# Reading the interface between a minibinder and dUTP diphosphatase

The starting design is a 78-residue minibinder that sits against dUTP diphosphatase from Erysipelotrichales. All structures and outcomes here come from computer prediction, and none has been measured in the laboratory.

Target sequence: MTSTELIKDMLGRQKAYDVEVFKKHNVDYVSKSQLESALFDELGELMHSQKADWCWWKFTQEPKNEAKVFEEYIDVVHFALMYEIKFGSGCYMDEDIKWNYNKLKTDLGFGQAYAFSCVISLTRDDNVLAYVIALGLHLGYSIEEIYNEYIRKNEINKERLKEGY

Starting binder sequence: MTEEEKAELLLERYKKALKENGIDADVTVSLDEEKGVYEFVFTILDKKVTKRRVQKLAKKVAKDMGLAFVVEIKYADE

Predicted starting complex, target first:
Amino acid sequence: MTSTELIKDMLGRQKAYDVEVFKKHNVDYVSKSQLESALFDELGELMHSQKADWCWWKFTQEPKNEAKVFEEYIDVVHFALMYEIKFGSGCYMDEDIKWNYNKLKTDLGFGQAYAFSCVISLTRDDNVLAYVIALGLHLGYSIEEIYNEYIRKNEINKERLKEGY
Amino acid sequence: MTEEEKAELLLERYKKALKENGIDADVTVSLDEEKGVYEFVFTILDKKVTKRRVQKLAKKVAKDMGLAFVVEIKYADE
């Protein structure tokens, strides 16, 4: 599948999940600022999970947990999809992802602050989802890996919702 | 507004923006019923027009639709 087809499937699954969450919790609105806050919070958690890569004031550090990094990244993807459905502009061509990847690469003058650069982009640009995917590519994940883990987690979340969340 | 009404509104906005900016391109919409996601396809008829120019226009038009959709931009000979 192309990147656009993978993104389309993730959007559809996120849309279906969001409908069920809103029904279950009797919620009919999430503001743009609330969703931006959730995105910033998850980007912060992603940056924190990589602290061993950027923390200059510690001489000994625990190695980063790669599984935890990926988990935090997929949480960012979750909220980026929700944001895109409600407030986004829907342009997800391979050229979009490539352009945003190159922009992140150009902006990486300070090492492991990739999540930080993505936060800046979120405040200034309508490319939120494309930037989040470009961030994942930069972290070393393929788009297929991102897709597969999103789907796995989406299925778990759907089952938890049925069980009484 | 229903999702179908939102999609029709966005299609109308895309067509208006293309005309106002003198961009020789067509745009169509379809629903992927299996995924519940709309697909907008721009077909550029003038090779002097870049995909990036159409993309920037589409992004400017499409803010805050509350619709699950994707955009594809191609040339007529693709």
């Amino acid at each position: 599948m192309t990147s656009t087809e993978l993104i389309k499937d993730m959007l559809g699954r996120q849309k279906a999940y969001d409908v069920e969450v809103f029904k279950k919790h009797n919620v009919d609105y999430v503001s743009k600022s609330q969703l931006e806050s959730a995105l910033f919070d998850e980007l912060g958690e992603l940056m924190h999970s990589q602290k061993a890569d950027w923390c200059w004031w510690k001489f000994t550090q625990e190695p980063k947990n790669e599984a935890k990094v990926f988990e935090e990244y997929i949480d960012v993807v979750h909220f980026a999809l929700m944001y895109e459905i409600k407030f986004g502009s829907g342009c997800y061509m391979d050229e979009d992802i490539k352009w945003n990847y190159n922009k992140l690469k150009t902006d990486l003058g300070f090492g492991q602050a990739y999540a930080f650069s993505c936060v800046i982009s979120l405040t200034r640009d309508d490319n939120v989802l494309a930037y989040v995917i470009a961030l994942g590519l930069h972290l070393g994940y393929s788009i297929e890996e991102i897709y597969n883990e999103y789907i796995r987690k989406n299925e778990i979340n759907k089952e938890r919702l049925k069980e009484g969340y | 507004m229903t999702e179908e009404e939102k999609a029709e509104l966005l299609l109308e906005r895309y067509k208006k923006a293309l005309k106002e900016n003198g961009i020789d391109a067509d745009v169509t919409v379809s629903l992927d019923e299996e995924k519940g996601v709309y697909e907008f396809v721009f077909t550029i008829l003038d090779k002097k027009v870049t995909k990036r120019r159409v993309q920037k226009l589409a992004k400017k038009v499409a803010k805050d639709m509350g619709l699950a959709f994707v955009v594809e931009i191609k040339y007529a000979d693709e």

The binder's second strand and nearby residues meet the target helix bearing Lys8, Leu11 and Lys15. Its third strand runs along the target loop containing Ser89, Gly90 and Cys91. Its second helix reaches toward the target's Asp96, and the loop after that helix lies against target residues 85 to 87. Each mutant is made from the running best and compared with it.

## 1. V70L

What does V70L, in the binder's third strand, do?

Result: The modelled interface is about as good as before, and the edit is not kept. Val70 rests on the target's Thr4, Lys8 and Tyr92, whereas the longer leucine meets Leu11 and Lys15 in a shifted pose. The binder's Asp32 loses its salt bridge to target Lys8, while its Glu34 and Lys35 gain bridges to target Arg13 and Asp9. Gains and losses appear to cancel.

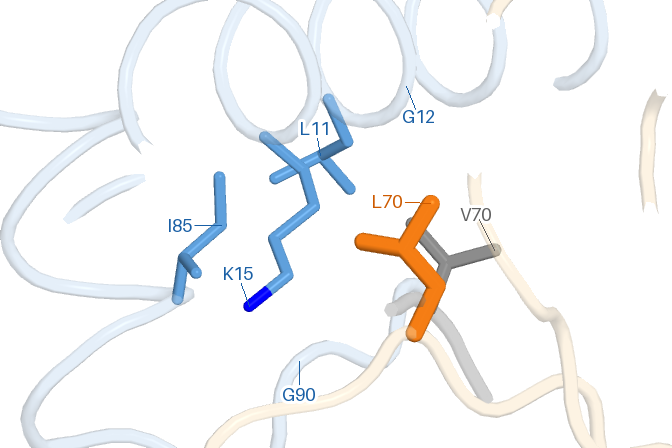
V70L near target Leu11 and Lys15, with the old binder laid onto the new pose, the old side chain gray, the new one orange and target residues blue. These views use one predicted model apiece and draw its polar contacts as dashes; some don't hold up in repeat predictions, and the text doesn't count them.

## 2. V37S and G66A

What follows from V37S in the second strand together with G66A in the loop after the second helix?

Result: The modelled interface deteriorates sharply, and no reliable pose emerges. The binder's Val37 normally packs against target Lys8 and Leu11, and its Gly66 forms a backbone hydrogen bond with target Lys86. Serine offers less nonpolar surface, and alanine restricts the backbone more than glycine. Either could be responsible.

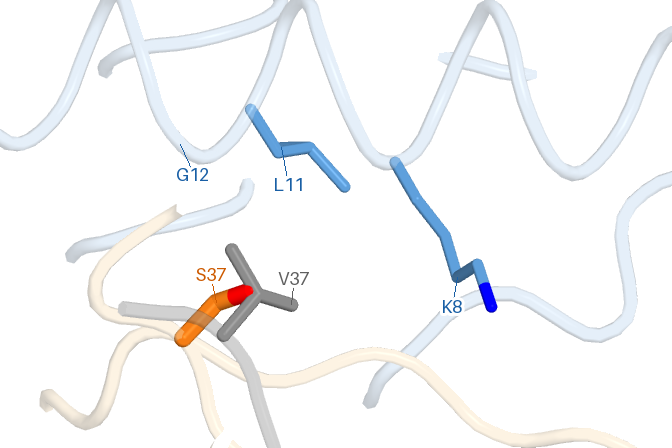
V37S beside target Lys8, Leu11 and Gly12.

## 3. V71E

How does the binder respond to V71E in its third strand?

Result: The mutant fares far worse and cannot be placed with confidence. Val71 packs on the target's Gly90 and Cys91 and shares a backbone hydrogen bond with Gly90. Glutamate probably puts a charge in a close-fitting spot, and it favors strand structure less than valine does.

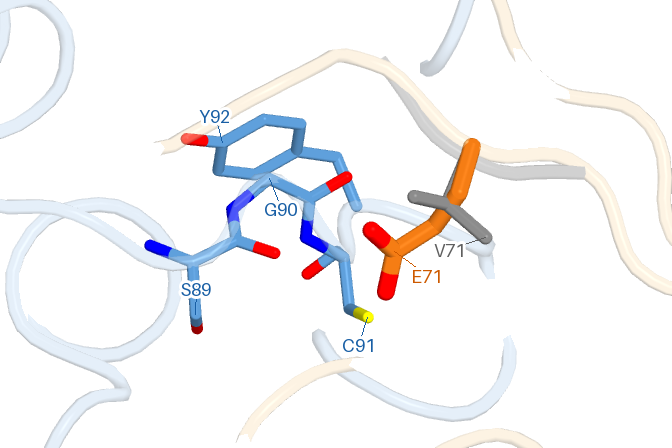
V71E laid onto the earlier pose, near target Ser89, Gly90, Cys91 and Tyr92.

## 4. K59E

What happens when K59E reverses a charge on the second helix?

Result: A large deterioration follows, leaving the modelled binder without a dependable pose. Lys59 forms a salt bridge with target Asp96, hydrogen-bonds to Asn127 and also touches Ser89, Cys91 and Asp126. Glutamate would likely be repelled by the two target aspartates.

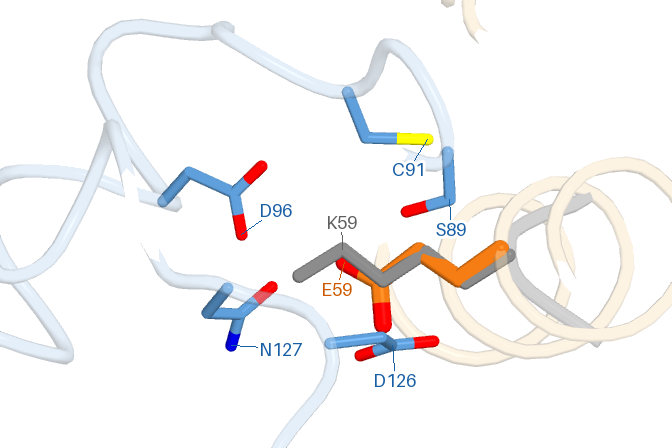
K59E laid onto the earlier pose, among target Ser89, Cys91, Asp96, Asp126 and Asn127.

## 5. I73N

What is the effect of I73N, farther along the third strand?

Result: The modelled interface deteriorates badly, and the binder's position becomes uncertain. Ile73 lies against the target's Met93, a pairing of nonpolar side chains. Polar asparagine presumably suits methionine poorly and may also destabilize the strand.

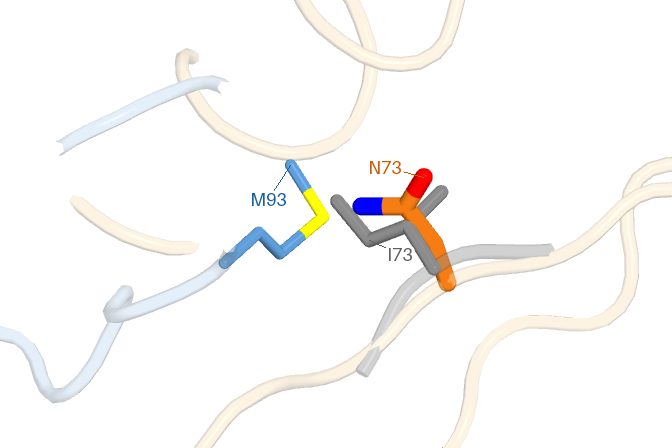
I73N laid onto the earlier pose, next to target Met93.

## 6. V37N and A62D

How does V37N in the second strand fare alongside A62D, just after the second helix?

Result: The pair does far worse, with no trustworthy pose. Asparagine replaces the valine that packs on target Lys8 and Leu11, while aspartate adds bulk and charge where Ala62 only grazes target Gly88 and Ser89. Both polar replacements of Val37 come with a second edit, so its importance is plausible but unproven.

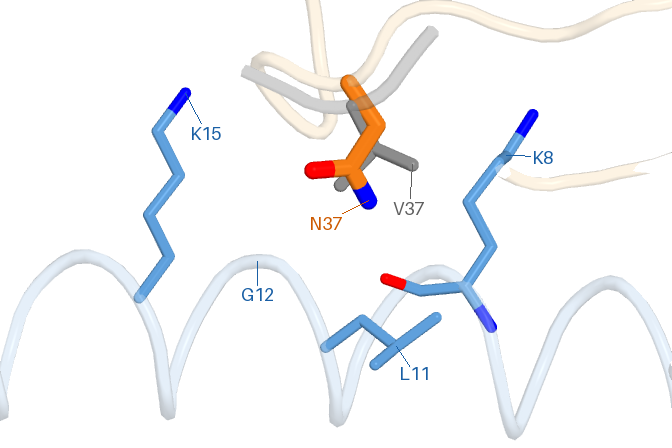
V37N laid onto the earlier pose, near target Lys8, Leu11, Gly12 and Lys15.

## 7. D64N

What does D64N do in the loop after the second helix?

Result: The modelled interface improves, and this mutant becomes the running best. Aspartate and asparagine both pack on the target's Phe87, and the binder's Arg52 actually loses its salt bridge to target Asp96, so the contacts do not explain the gain. A neutral amide may be easier than a negative charge to hold against an aromatic ring.

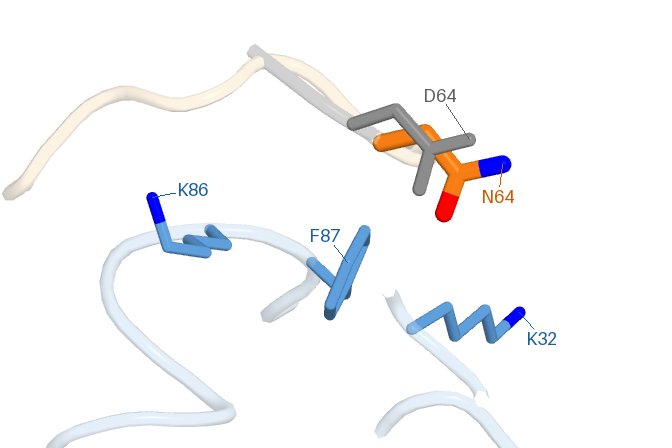
D64N with target Lys32, Lys86 and Phe87.

## 8. Q55R and K59I

What comes of making Q55R and K59I together on the second helix?

Result: The modelled interface deteriorates, so only D64N is carried forward. Arg55 replaces glutamine's hydrogen bond to target Asp96 with a salt bridge and also packs on Cys91. Ile59 keeps lysine's contacts with target Ser89 and Cys91 but no longer touches Asn127. Losing lysine's reach and charge may outweigh the new bridge, though this mutant cannot separate the edits.

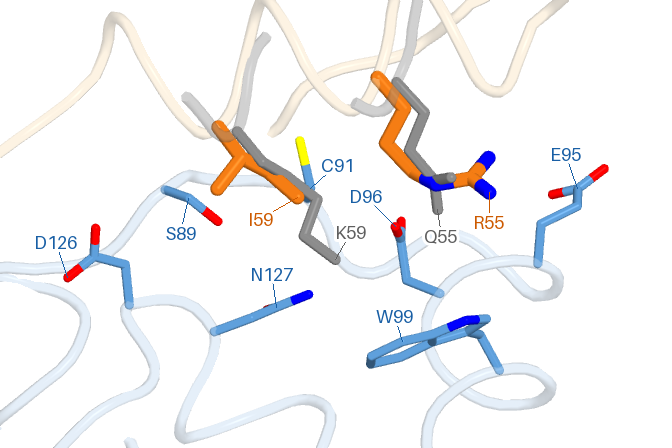
Q55R and K59I near target Ser89, Cys91, Glu95, Asp96 and Asn127.

## 9. K35V

How does K35V, in the loop between the first two strands, affect the design?

Result: It makes the modelled interface worse. Lys35 lies against the target's Lys8 and Asp9, but valine reaches only Lys8. Other contacts rearrange, with the binder's Val70 leaving target Thr4 and its Lys59 forming a bridge to Asp96. A long, positive side chain probably suits the acidic Asp9 better.

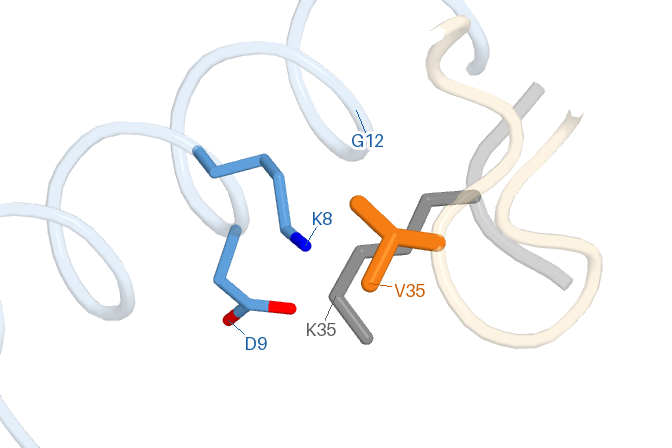
K35V beside target Lys8, Asp9 and Gly12.

## 10. K59F

What if K59F places an aromatic ring on the second helix?

Result: The modelled interface deteriorates steeply. Phe59 retains target Ser89 and Asn127 but trades Cys91 for Asp125 and Asp126, which are unlikely partners for a nonpolar ring. The binder's Asn64 also swaps its packing on target Phe87 for a backbone hydrogen bond. All three replacements of Lys59 remove a positive charge near acidic target residues, which may be their shared problem.

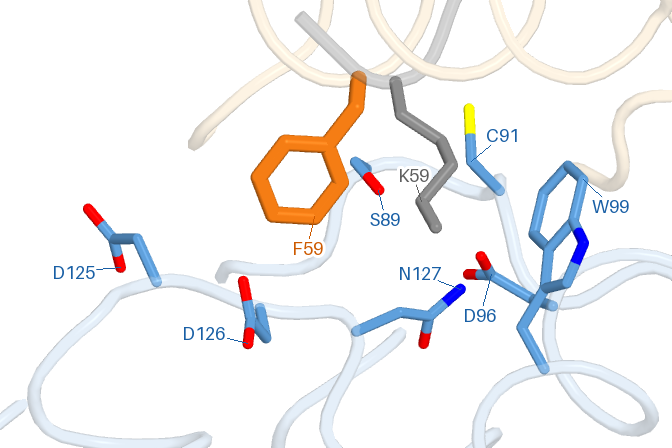
K59F near target Ser89, Cys91, Asp125, Asp126 and Asn127.

## 11. Q55G

What happens when Q55G removes a side chain from the second helix?

Result: The mutant falls far below the running best. Gln55 packs against and hydrogen-bonds to target Asp96, whereas glycine makes only a backbone hydrogen bond to Tyr92. Some contacts appear elsewhere, but the binder's Lys59 leaves target Cys91 and its Asn64 leaves Phe87. Glycine may also loosen the helix.

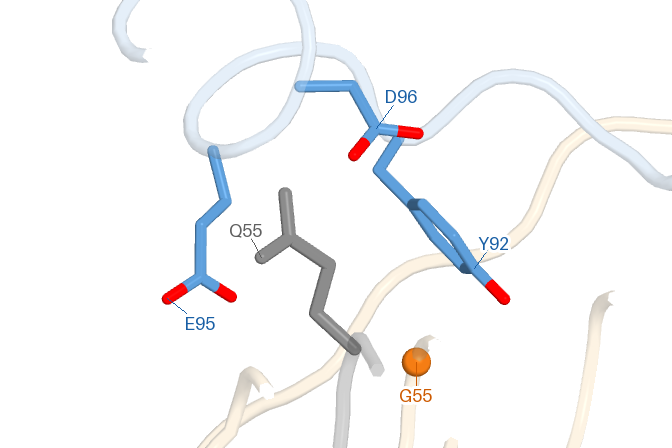
Q55G with target Tyr92, Glu95 and Asp96.

## 12. D32A and F69K

How do D32A in the first strand and F69K in the third act together?

Result: Together they cause the modelled interface to deteriorate severely. Ala32 cannot make aspartate's salt bridge to target Lys8, and the binder's Val37 loses its packing on that lysine. Lys69 still touches target Ser89 and hydrogen-bonds to the Gly88 backbone, but gives up phenylalanine's contact with Gly90. Either edit, or both, could account for the decline.

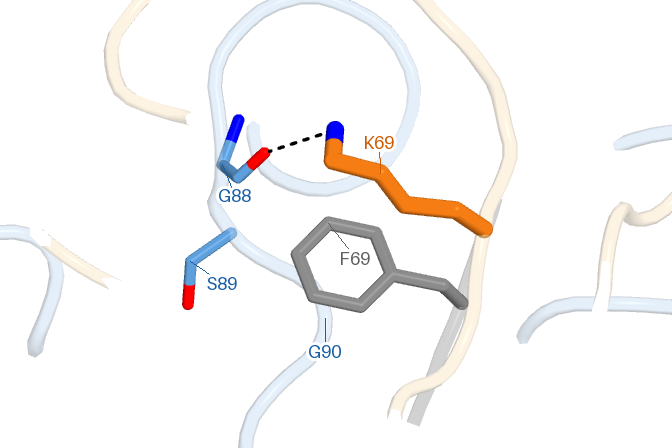
F69K beside target Gly88, Ser89 and Gly90.

## 13. E72L

What does E72L change in the third strand?

Result: The modelled interface deteriorates. Glu72 both packs on and hydrogen-bonds to the target's Thr4, while leucine preserves only the packing. That suggests the polar partnership with threonine contributes.

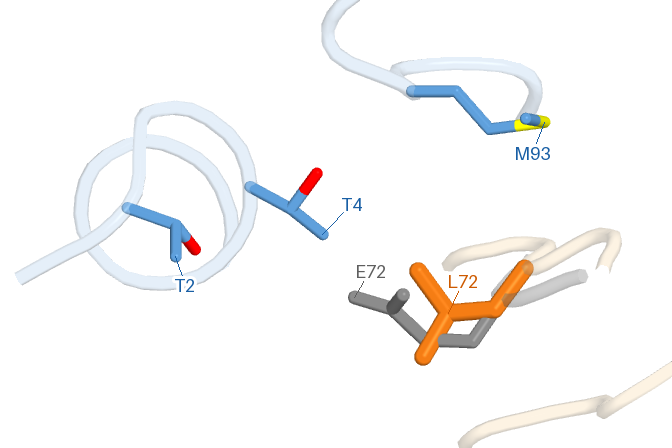
E72L near target Thr2, Thr4 and Met93.

## 14. A62S

What is the effect of A62S, which adds a hydroxyl just after the second helix?

Result: The deterioration in the modelled interface is large. Alanine only brushes target Gly88 and Ser89, and serine gains a hydrogen bond to the Ser89 backbone. However, the binder's Arg52, Gln55 and Asn64 lose their packing on target Trp99, Asp96 and Phe87, respectively. The new bond may come at the price of the surrounding fit. The earlier A62D pair is also consistent with a preference for a small, nonpolar residue here.

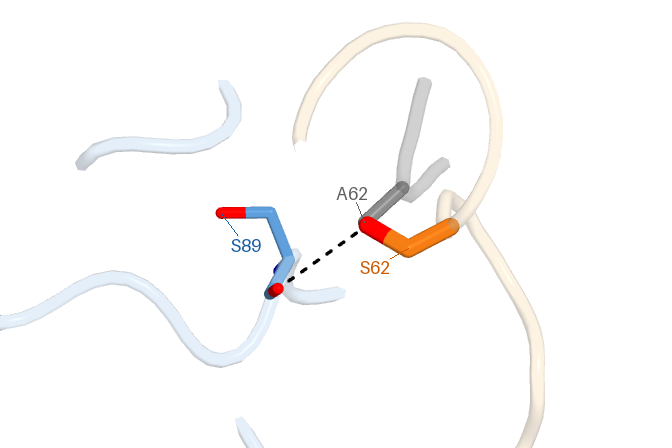
A62S next to target Ser89.

## 15. D32S

How does the first-strand edit D32S fare?

Result: The modelled interface deteriorates greatly. The salt bridge from Asp32 to target Lys8 disappears, serine finds no lasting partner, and the binder's Lys35 also loses touch with Lys8. This single edit suggests that the charge matters, and that D32A could have been enough to spoil the earlier pair.

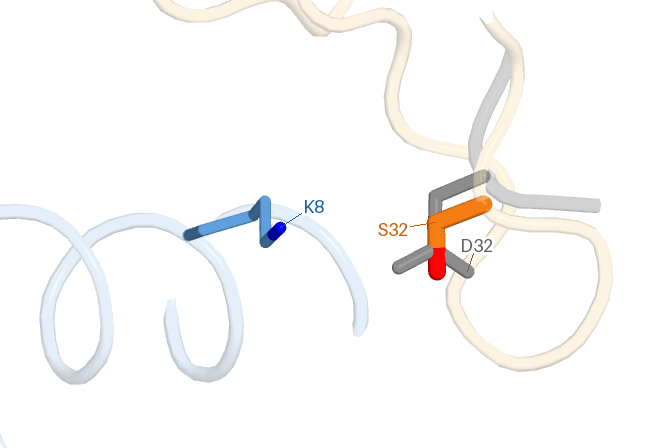
D32S beside target Lys8.

## 16. E12K and Q55R

What follows from E12K on the first helix combined with Q55R on the second?

Result: The modelled interface improves, and both edits join D64N in the running best. Glutamine hydrogen-bonds to target Asp96, whereas Arg55 forms salt bridges with both Glu95 and Asp96 and packs on Cys91. Binder residue 12 has no persistent target contact before or after. Arginine is thus the likelier cause, although an indirect effect of E12K cannot be excluded. The result also points toward K59I as the liability in mutant 8.

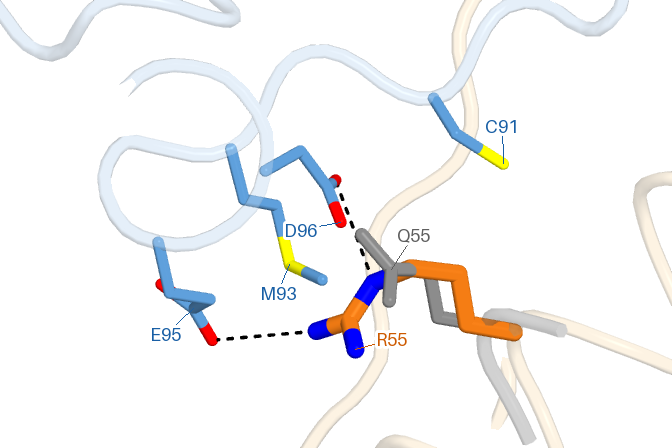
Q55R with target Cys91, Met93, Glu95 and Asp96.

## What the target asks of a binder

The best design overall carries E12K, Q55R and D64N. Its interface is modelled with confidence and is far better than the starting one.

Final binder sequence: MTEEEKAELLLKRYKKALKENGIDADVTVSLDEEKGVYEFVFTILDKKVTKRRVRKLAKKVAKNMGLAFVVEIKYADE

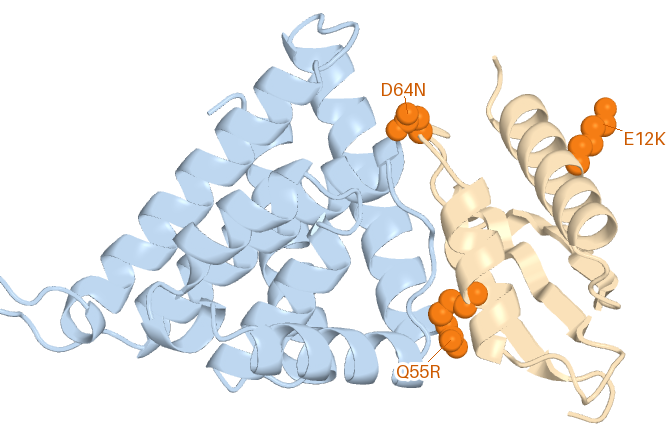
The final complex, with the target pale blue, the binder pale orange and the side chains that differ from the start as orange spheres.

The predictions favor complementary charges on both sides of the interface. Near the target's Lys8 and Asp9, the binder does best with acidic Asp32 and the long, basic Lys35. Facing the acidic region around target Glu95, Asp96 and Asp126, it does best with Lys59 and, probably, Arg55.

Between these regions, the predictions favor nonpolar Val71 against target Gly90 and Cys91, Ile73 against target Met93, and a hydrogen-bonding Glu72 beside target Thr4. Binder position 70 accepts valine or leucine, position 62 prefers alanine, and position 64 prefers neutral asparagine to aspartate beside target Phe87. The binder's Val37, Gly66 and Phe69 seem worth keeping, though they are tested only in pairs of edits.

The changes to avoid, by these predictions, are removing the charge at binder positions 32, 35 or 59, stripping the side chain from 55, and putting polar groups at 62, 71 or 73. An extra hydrogen bond is no guarantee of improvement when the surrounding packing is lost.